# Fitting a nanobody to a LytTR family regulator

The surface to be covered lies on a bacterial LytTR family transcriptional regulator, where a helix near the end of the chain meets strands and loops. It mixes hydrophobic side chains with polar and charged ones.

Target sequence, possibly a single domain: MHSQYCTSGKIPGKVFIKDGERCWIVNPDEIFLLESERNYSRVYFQNNKPLVYKSLIAVEGRIDPSKFVRVNRRQIINLDFIKSTRMSPDSSMILILQNGATVEVSRRNVQRLKSVLSF

Starting nanobody: QVQLVESGGGSVQAGGSLRLSCAASGRTDSIKVVAWFRQAPGKERENVAVIYLALDLTYYAESVKGRFTISRDNAKNTVYLQMNSLKPEDTAVYYCAARRRLNGGKVRPSNMDYWGQGTQVTVSS

Predicted structure:
Amino acid sequence: MHSQYCTSGKIPGKVFIKDGERCWIVNPDEIFLLESERNYSRVYFQNNKPLVYKSLIAVEGRIDPSKFVRVNRRQIINLDFIKSTRMSPDSSMILILQNGATVEVSRRNVQRLKSVLSF
Amino acid sequence: QVQLVESGGGSVQAGGSLRLSCAASGRTDSIKVVAWFRQAPGKERENVAVIYLALDLTYYAESVKGRFTISRDNAKNTVYLQMNSLKPEDTAVYYCAARRRLNGGKVRPSNMDYWGQGTQVTVSS
Repeated sequence: MHSQYCTSGKIPGKVFIKDGERCWIVNPDEIFLLESERNYSRVYFQNNKPLVYKSLIAVEGRIDPSKFVRVNRRQIINLDFIKSTRMSPDSSMILILQNGATVEVSRRNVQRLKSVLSF
Repeated sequence: QVQLVESGGGSVQAGGSLRLSCAASGRTDSIKVVAWFRQAPGKERENVAVIYLALDLTYYAESVKGRFTISRDNAKNTVYLQMNSLKPEDTAVYYCAARRRLNGGKVRPSNMDYWGQGTQVTVSS
């Protein structure tokens, strides 16, 4: 059991996130923000923000694109955690997340976001 | 856990206006998307308008664009459909529907979580 603590045990609908000796079993739907930090990605869920050794590009290839959207060079958000929006004076979009954090959507990603949501 | 009640339907002559209301009760903070659908006799239910609440984004069916406006009042947990320049072709039962997730794909009847019972709109020539 000790040698398999973070890498063993498949729990349906959950992912293991390891940061050093700390380990979490996470429902991916609870992840609200992924943020680039050098060669690492910071993963935000609940009150946790572990740092994983995987680039944001690599993480983007492994997540559900119907639930997560890249909003700028450094950040991917979970659509279900958007609380509100406002427009900046330069016509970029600012998202306010459920925890109060703000995220800027780059102009090219605004159009991508709108096209995913149209009917 | 969420109940939707439509109101504001009725009869009006062509060229007239009506405003529909969709009042939500229960766990309304879980709702991310509200949509209006309509169904005329003998036809399939069709999309009319959608509001993505957190994004304040709206979309309209081509047949109503420029004539209908969807809006909301967060204090009253109510979404409105303002219908102007009504035509006999707009005659239908209008349904309010809501969804808990933004990421459920494009709005269709099959991916809505909650439905109202509908309100009749009749437009006479």

Numbering runs sequentially along each chain, without an antibody scheme. All structures and binding effects here are predicted by computation, and none is measured in a laboratory.

Every edit is made to the running best and falls in the binder's recognition loops, CDR1, CDR2 or CDR3. The first running best is the starting nanobody, which has no reliable placement on the target and so no contacts to trust.

## CDR2 and the other binding loops

How does Y52W in CDR2 affect binding?

Prediction: Negative. Tryptophan enlarges the aromatic side chain and removes its hydroxyl. Neither version is placed reliably, so contacts cannot explain the loss.

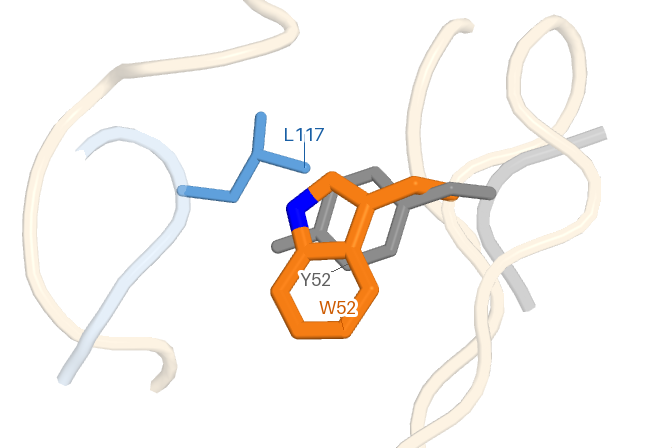
Y52W is shown with target L117, with the old side chain gray, the new one orange and the target blue. The close-ups each come from a single predicted structure, whose polar contacts are dashed; the text counts only contacts that most of the models share.

Do K32R in CDR1 and N103K in CDR3 leave the target bound more firmly than the running best does?

Prediction: No, less firmly. The first edit keeps a positive charge and the second adds one. Because they arrive together, neither can be blamed alone.

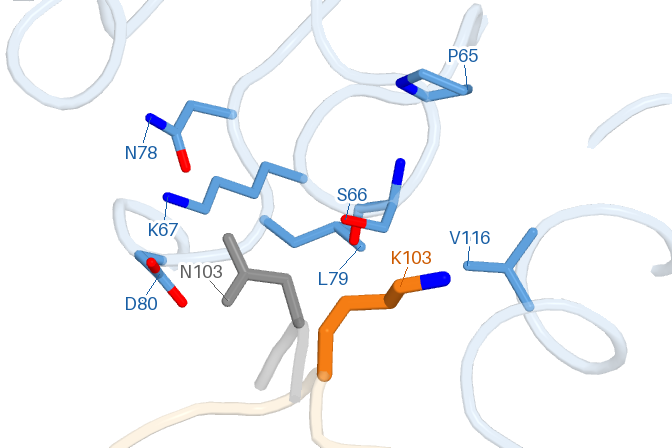
N103K is shown with target residues including K67, N78 and D80.

Is the design with L55F and Y59I, both in CDR2, an improvement or a regression?

Prediction: A regression. Position 55 gains an aromatic ring while position 59 trades one for a branched side chain. What either touches remains uncertain.

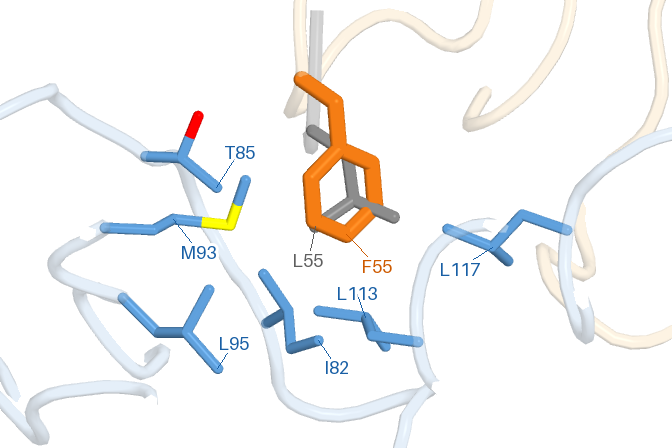
L55F appears with target residues including I82, M93 and L117.

Is this binder improved by K106Q in CDR3?

Prediction: It appears not; binding worsens. A neutral amide replaces a long, positive side chain, so lysine's charge or reach may matter. The starting nanobody remains the running best.

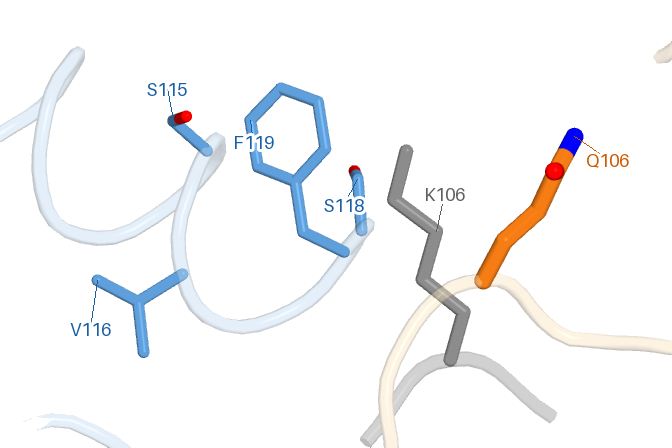
K106Q is shown with target S115, V116, S118 and F119.

What is the effect on binding of A54Y in CDR2 with R101N in CDR3?

Prediction: Negative. A methyl group becomes a bulky ring, and arginine becomes a short amide. Crowding or the lost charge could be responsible.

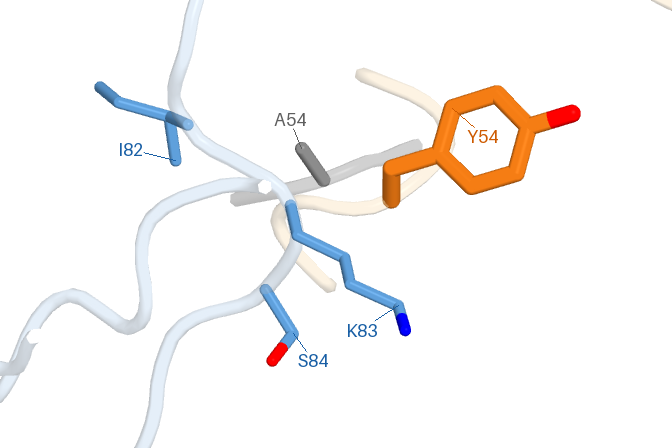
A54Y appears with target I82, K83 and S84.

Do R101N and N103E, both in CDR3, make the binder hold the target more firmly?

Prediction: No, less firmly. The loop loses a positive charge and gains a negative one. Both designs containing R101N fare worse, although neither isolates it.

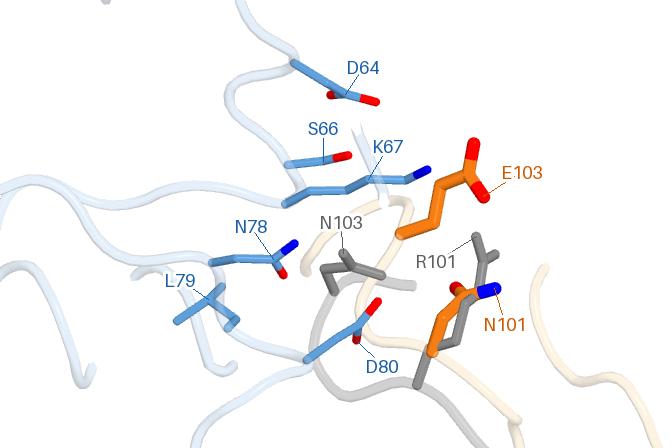
N103E and R101N are shown with target residues including K67, N78 and D80.

Are L55H and Y59L in CDR2 an improvement or a regression over the running best?

Prediction: A regression. Position 55 becomes more polar and position 59 again loses its ring. Either might weaken hydrophobic contact, but no dependable structure confirms this.

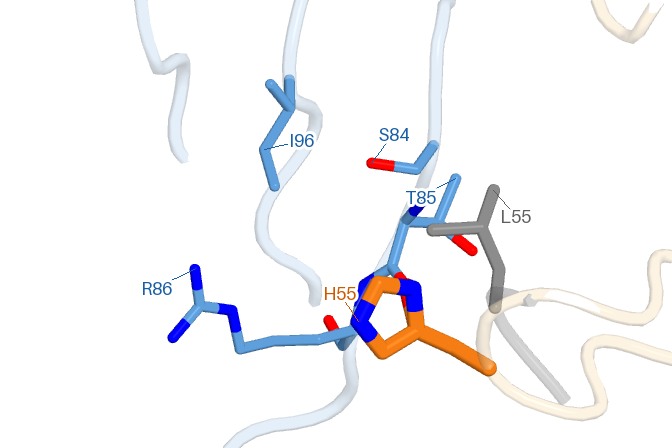
L55H appears with target S84, T85, R86 and I96, the old binder overlaid on the new pose.

Is the binder improved by Y52P in CDR2 with L102Y in CDR3?

Prediction: It appears not; little changes. One loop trades an aromatic ring for rigid proline while the other gains such a ring. The effects may be small or may cancel, and neither edit is kept.

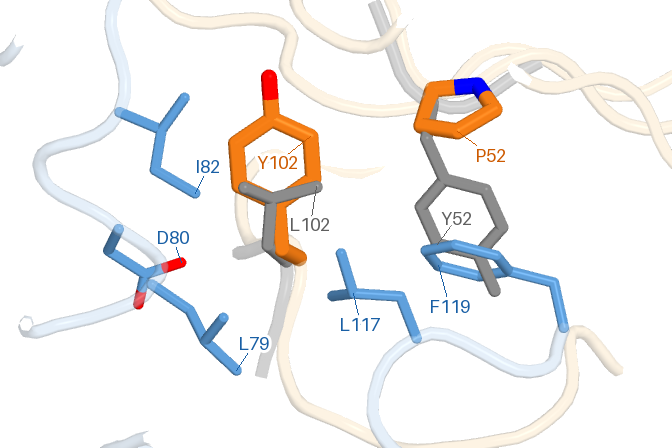
L102Y and Y52P are shown with target L79, D80, I82, L117 and F119.

What does L57G in CDR2 do for binding?

Prediction: The effect is negative. Glycine removes a hydrophobic side chain and loosens the backbone. Either could cost binding, though the placement is too uncertain to tell.

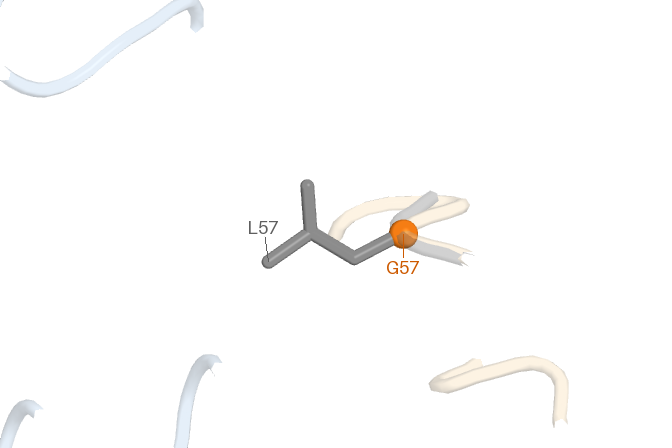
L57G is shown with the old binder overlaid on the new pose and no target residue near enough to draw.

## Around CDR3 positions 101 to 103

Is the target held more firmly after R101S and N103T in CDR3?

Prediction: No, about as firmly. Both positions receive small hydroxyl-bearing side chains, so losing R101 does not always come with a penalty. The starting nanobody stays the running best.

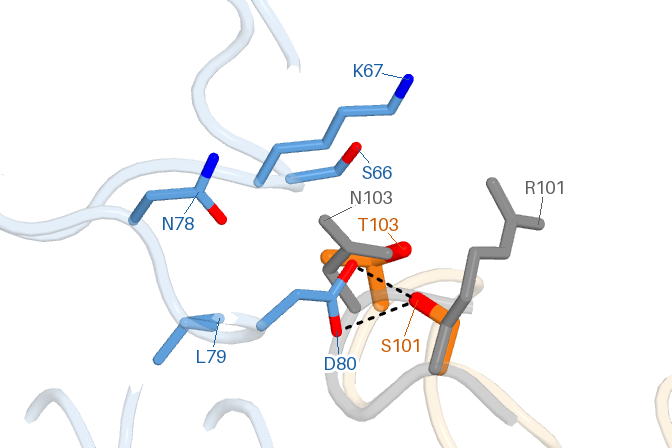
N103T and R101S appear with target residues including K67, N78 and D80.

For binding, is K32R in CDR1 with N103D in CDR3 an improvement or a regression?

Prediction: A regression. Aspartate keeps asparagine's shape but adds a negative charge. Either charge at position 103 has now accompanied a loss, always alongside another edit.

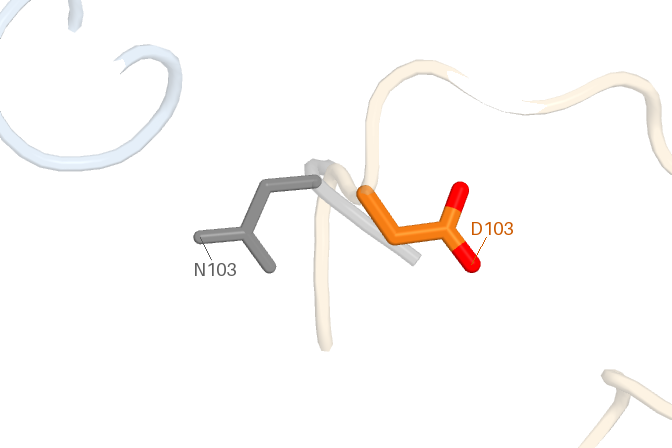
N103D is shown with the old binder superimposed on the new pose and no target residue within drawing range.

Does L102R in CDR3 improve the binder?

Prediction: It appears not; binding worsens. A long, charged side chain replaces a hydrophobic one. This position may tolerate charge poorly, though no reliable contacts show why.

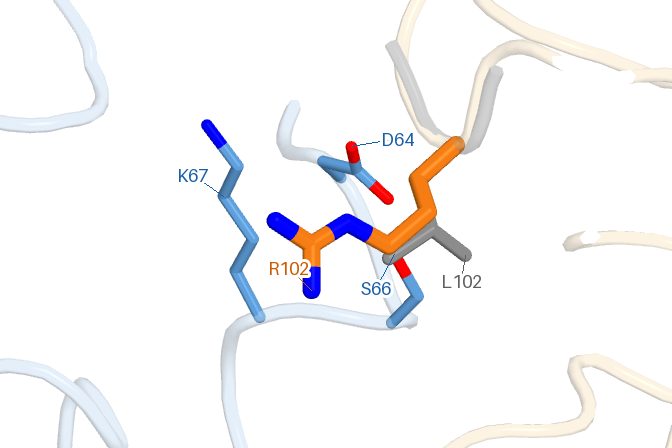
L102R appears with target D64, S66 and K67, the old binder overlaid on the new pose.

## Backbone and side chains in CDR2 and CDR3

What is the effect of L55F with L57P in CDR2?

Prediction: Negative. Phenylalanine adds bulk and proline restricts the backbone, which together may distort the loop.

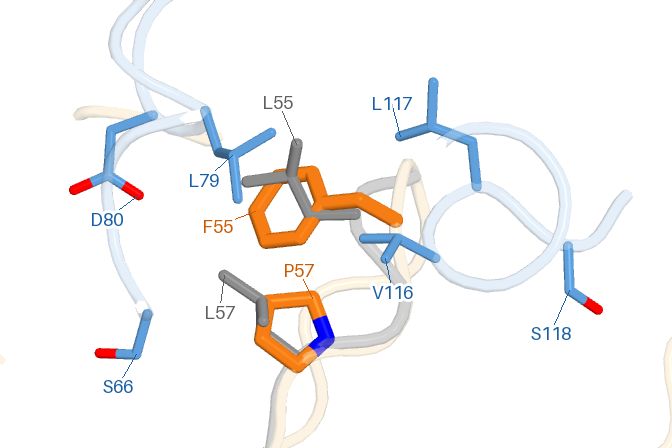
L55F and L57P appear with target residues including L79, D80 and L117, the old binder overlaid on the new pose.

Does R101P in CDR3 give a firmer hold than the running best?

Prediction: No, a looser one. Since the design with serine here performs on par, proline's backbone constraint may matter beyond the lost charge.

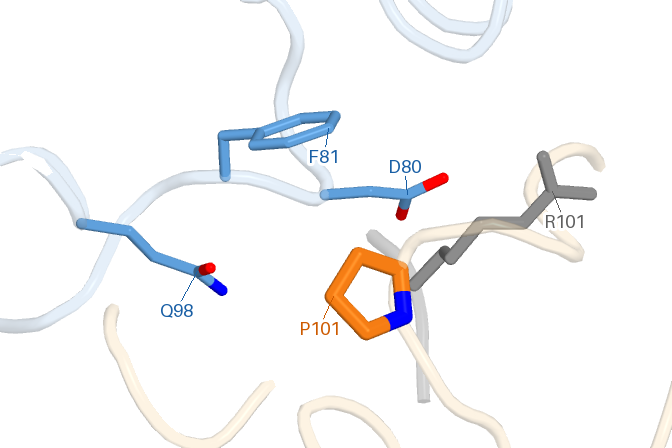
R101P appears with target D80, F81 and Q98, the old binder superimposed on the new pose.

Is L57R in CDR2 an improvement or a regression?

Prediction: A regression. Arginine, like glycine, serves less well than leucine. Position 57 may prefer a sizeable hydrophobic side chain.

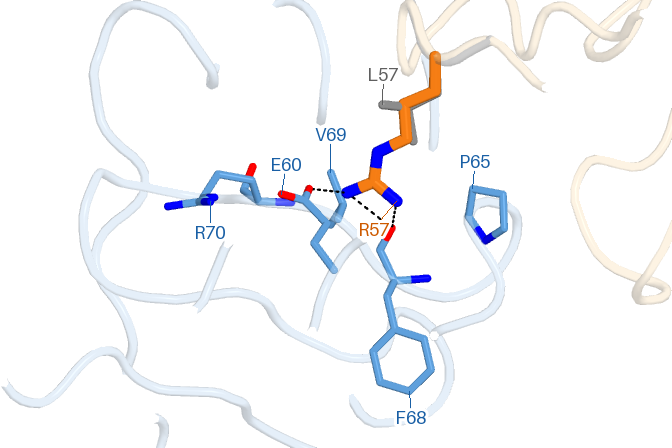
L57R appears with target residues including E60, F68 and R70, the old binder overlaid on the new pose.

Is the binder improved by Y52I in CDR2 with K106S in CDR3?

Prediction: It appears not; binding worsens. An aromatic ring and a positive charge disappear together, with no trustworthy contacts to separate their effects. The running best is still the starting nanobody.

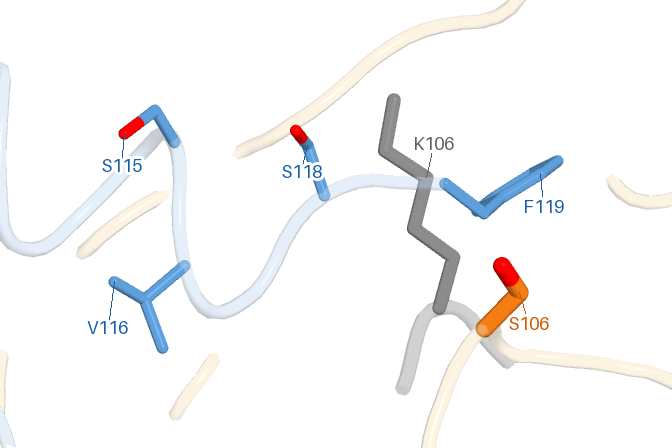
K106S is shown with target S115, V116, S118 and F119.

What is the effect of Y59F in CDR2 on binding?

Prediction: Positive, and by a large margin. Where Y59 has no dependable contacts, F59 rests against target K114, L117 and S118, at the end of the terminal helix. With the binder now placed, its L57 meets target M93 and K114, and its L102 meets target L79 and I82.

The edit removes only a hydroxyl. Burying that group without a hydrogen-bond partner is costly, so a plain ring may sit more easily against the target's leucine and the hydrocarbon stem of its lysine. Isoleucine and leucine at position 59 also lack a hydroxyl, and their poorer results may reflect the missing ring or the accompanying edits at position 55. Y59F is carried forward in the new running best.

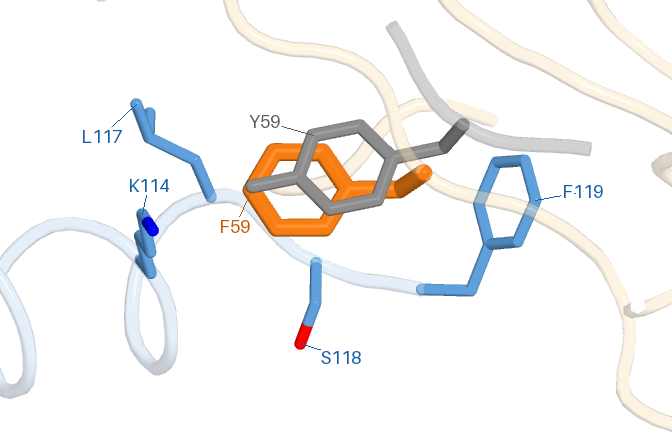
Y59F is shown with target K114, L117, S118 and F119.

Do L57F in CDR2 and L102A in CDR3 leave the target bound more firmly than this running best does?

Prediction: Yes, more firmly. F57 keeps leucine's contacts with target M93 and K114 and also reaches L113 and L117. The smaller A102 gives up target I82 but still touches L79 and keeps its backbone hydrogen bond to D80. Elsewhere, binder K32 gains contact with target D80, binder A61 meets target F119, and binder N103 forms a hydrogen bond to the backbone of target K67.

The larger ring plausibly covers the hydrophobic patch more fully, while alanine may let CDR3 settle. Neither edit is tested alone, so the credit cannot be divided. Both are kept.

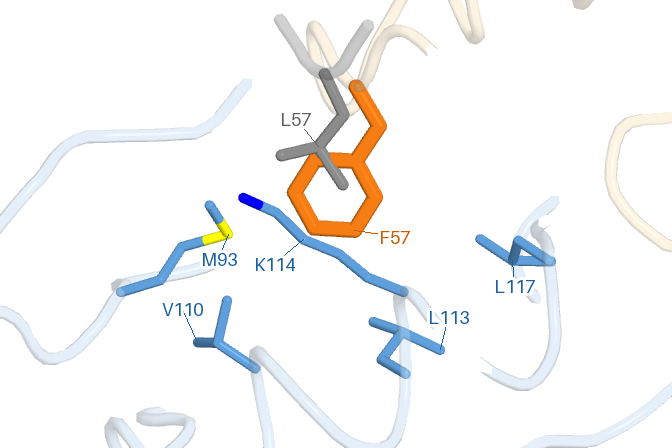
L57F is shown with target M93, V110, L113, K114 and L117.

## The whole interface

The best design overall carries L57F, Y59F and L102A. It is predicted to bind far better than the start, with moderate confidence in its modelled interface.

Final sequence: QVQLVESGGGSVQAGGSLRLSCAASGRTDSIKVVAWFRQAPGKERENVAVIYLALDFTFYAESVKGRFTISRDNAKNTVYLQMNSLKPEDTAVYYCAARRRANGGKVRPSNMDYWGQGTQVTVSS

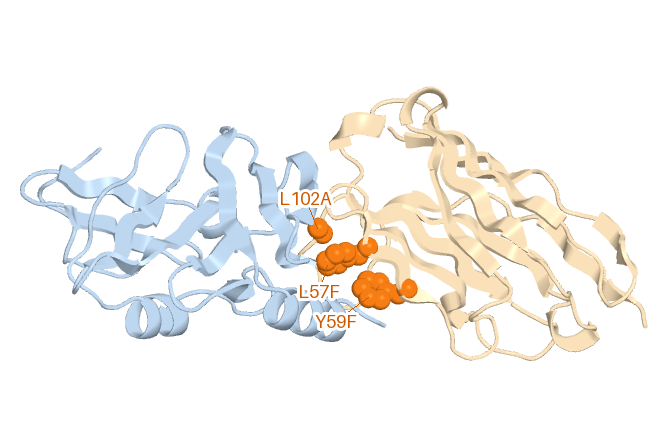
The final complex shows the target in pale blue and the binder in pale orange, with side chains that differ from the start as orange spheres.

The predictions favor a hydrophobic CDR2 face, with phenylalanines at binder positions 57 and 59 against the target helix around K114 and L117. Binder Y52 touches target L117 and hydrogen-bonds to its backbone, while binder A54 and L55 cover target I82. Target F119 is met by binder V50 and F59 and by framework residues N47 and A61.

In CDR3, they favor polar partners around target D80. Binder R101 forms salt bridges with target D29 and D80, and binder N103 hydrogen-bonds to target N78, D80 and the K67 backbone. A small side chain suffices at binder position 102, and binder K106 hydrogen-bonds to the backbone of target S118.

The clearest things to avoid, judging from single edits to the uncertainly placed starting nanobody, are tryptophan at binder position 52, glycine or arginine at 57, proline at 101, arginine at 102 and glutamine at 106. Charge at 103 and rings at 54 or 55 are suspect only from paired edits. The best-supported predicted preference is for an aromatic ring without a hydroxyl at position 59.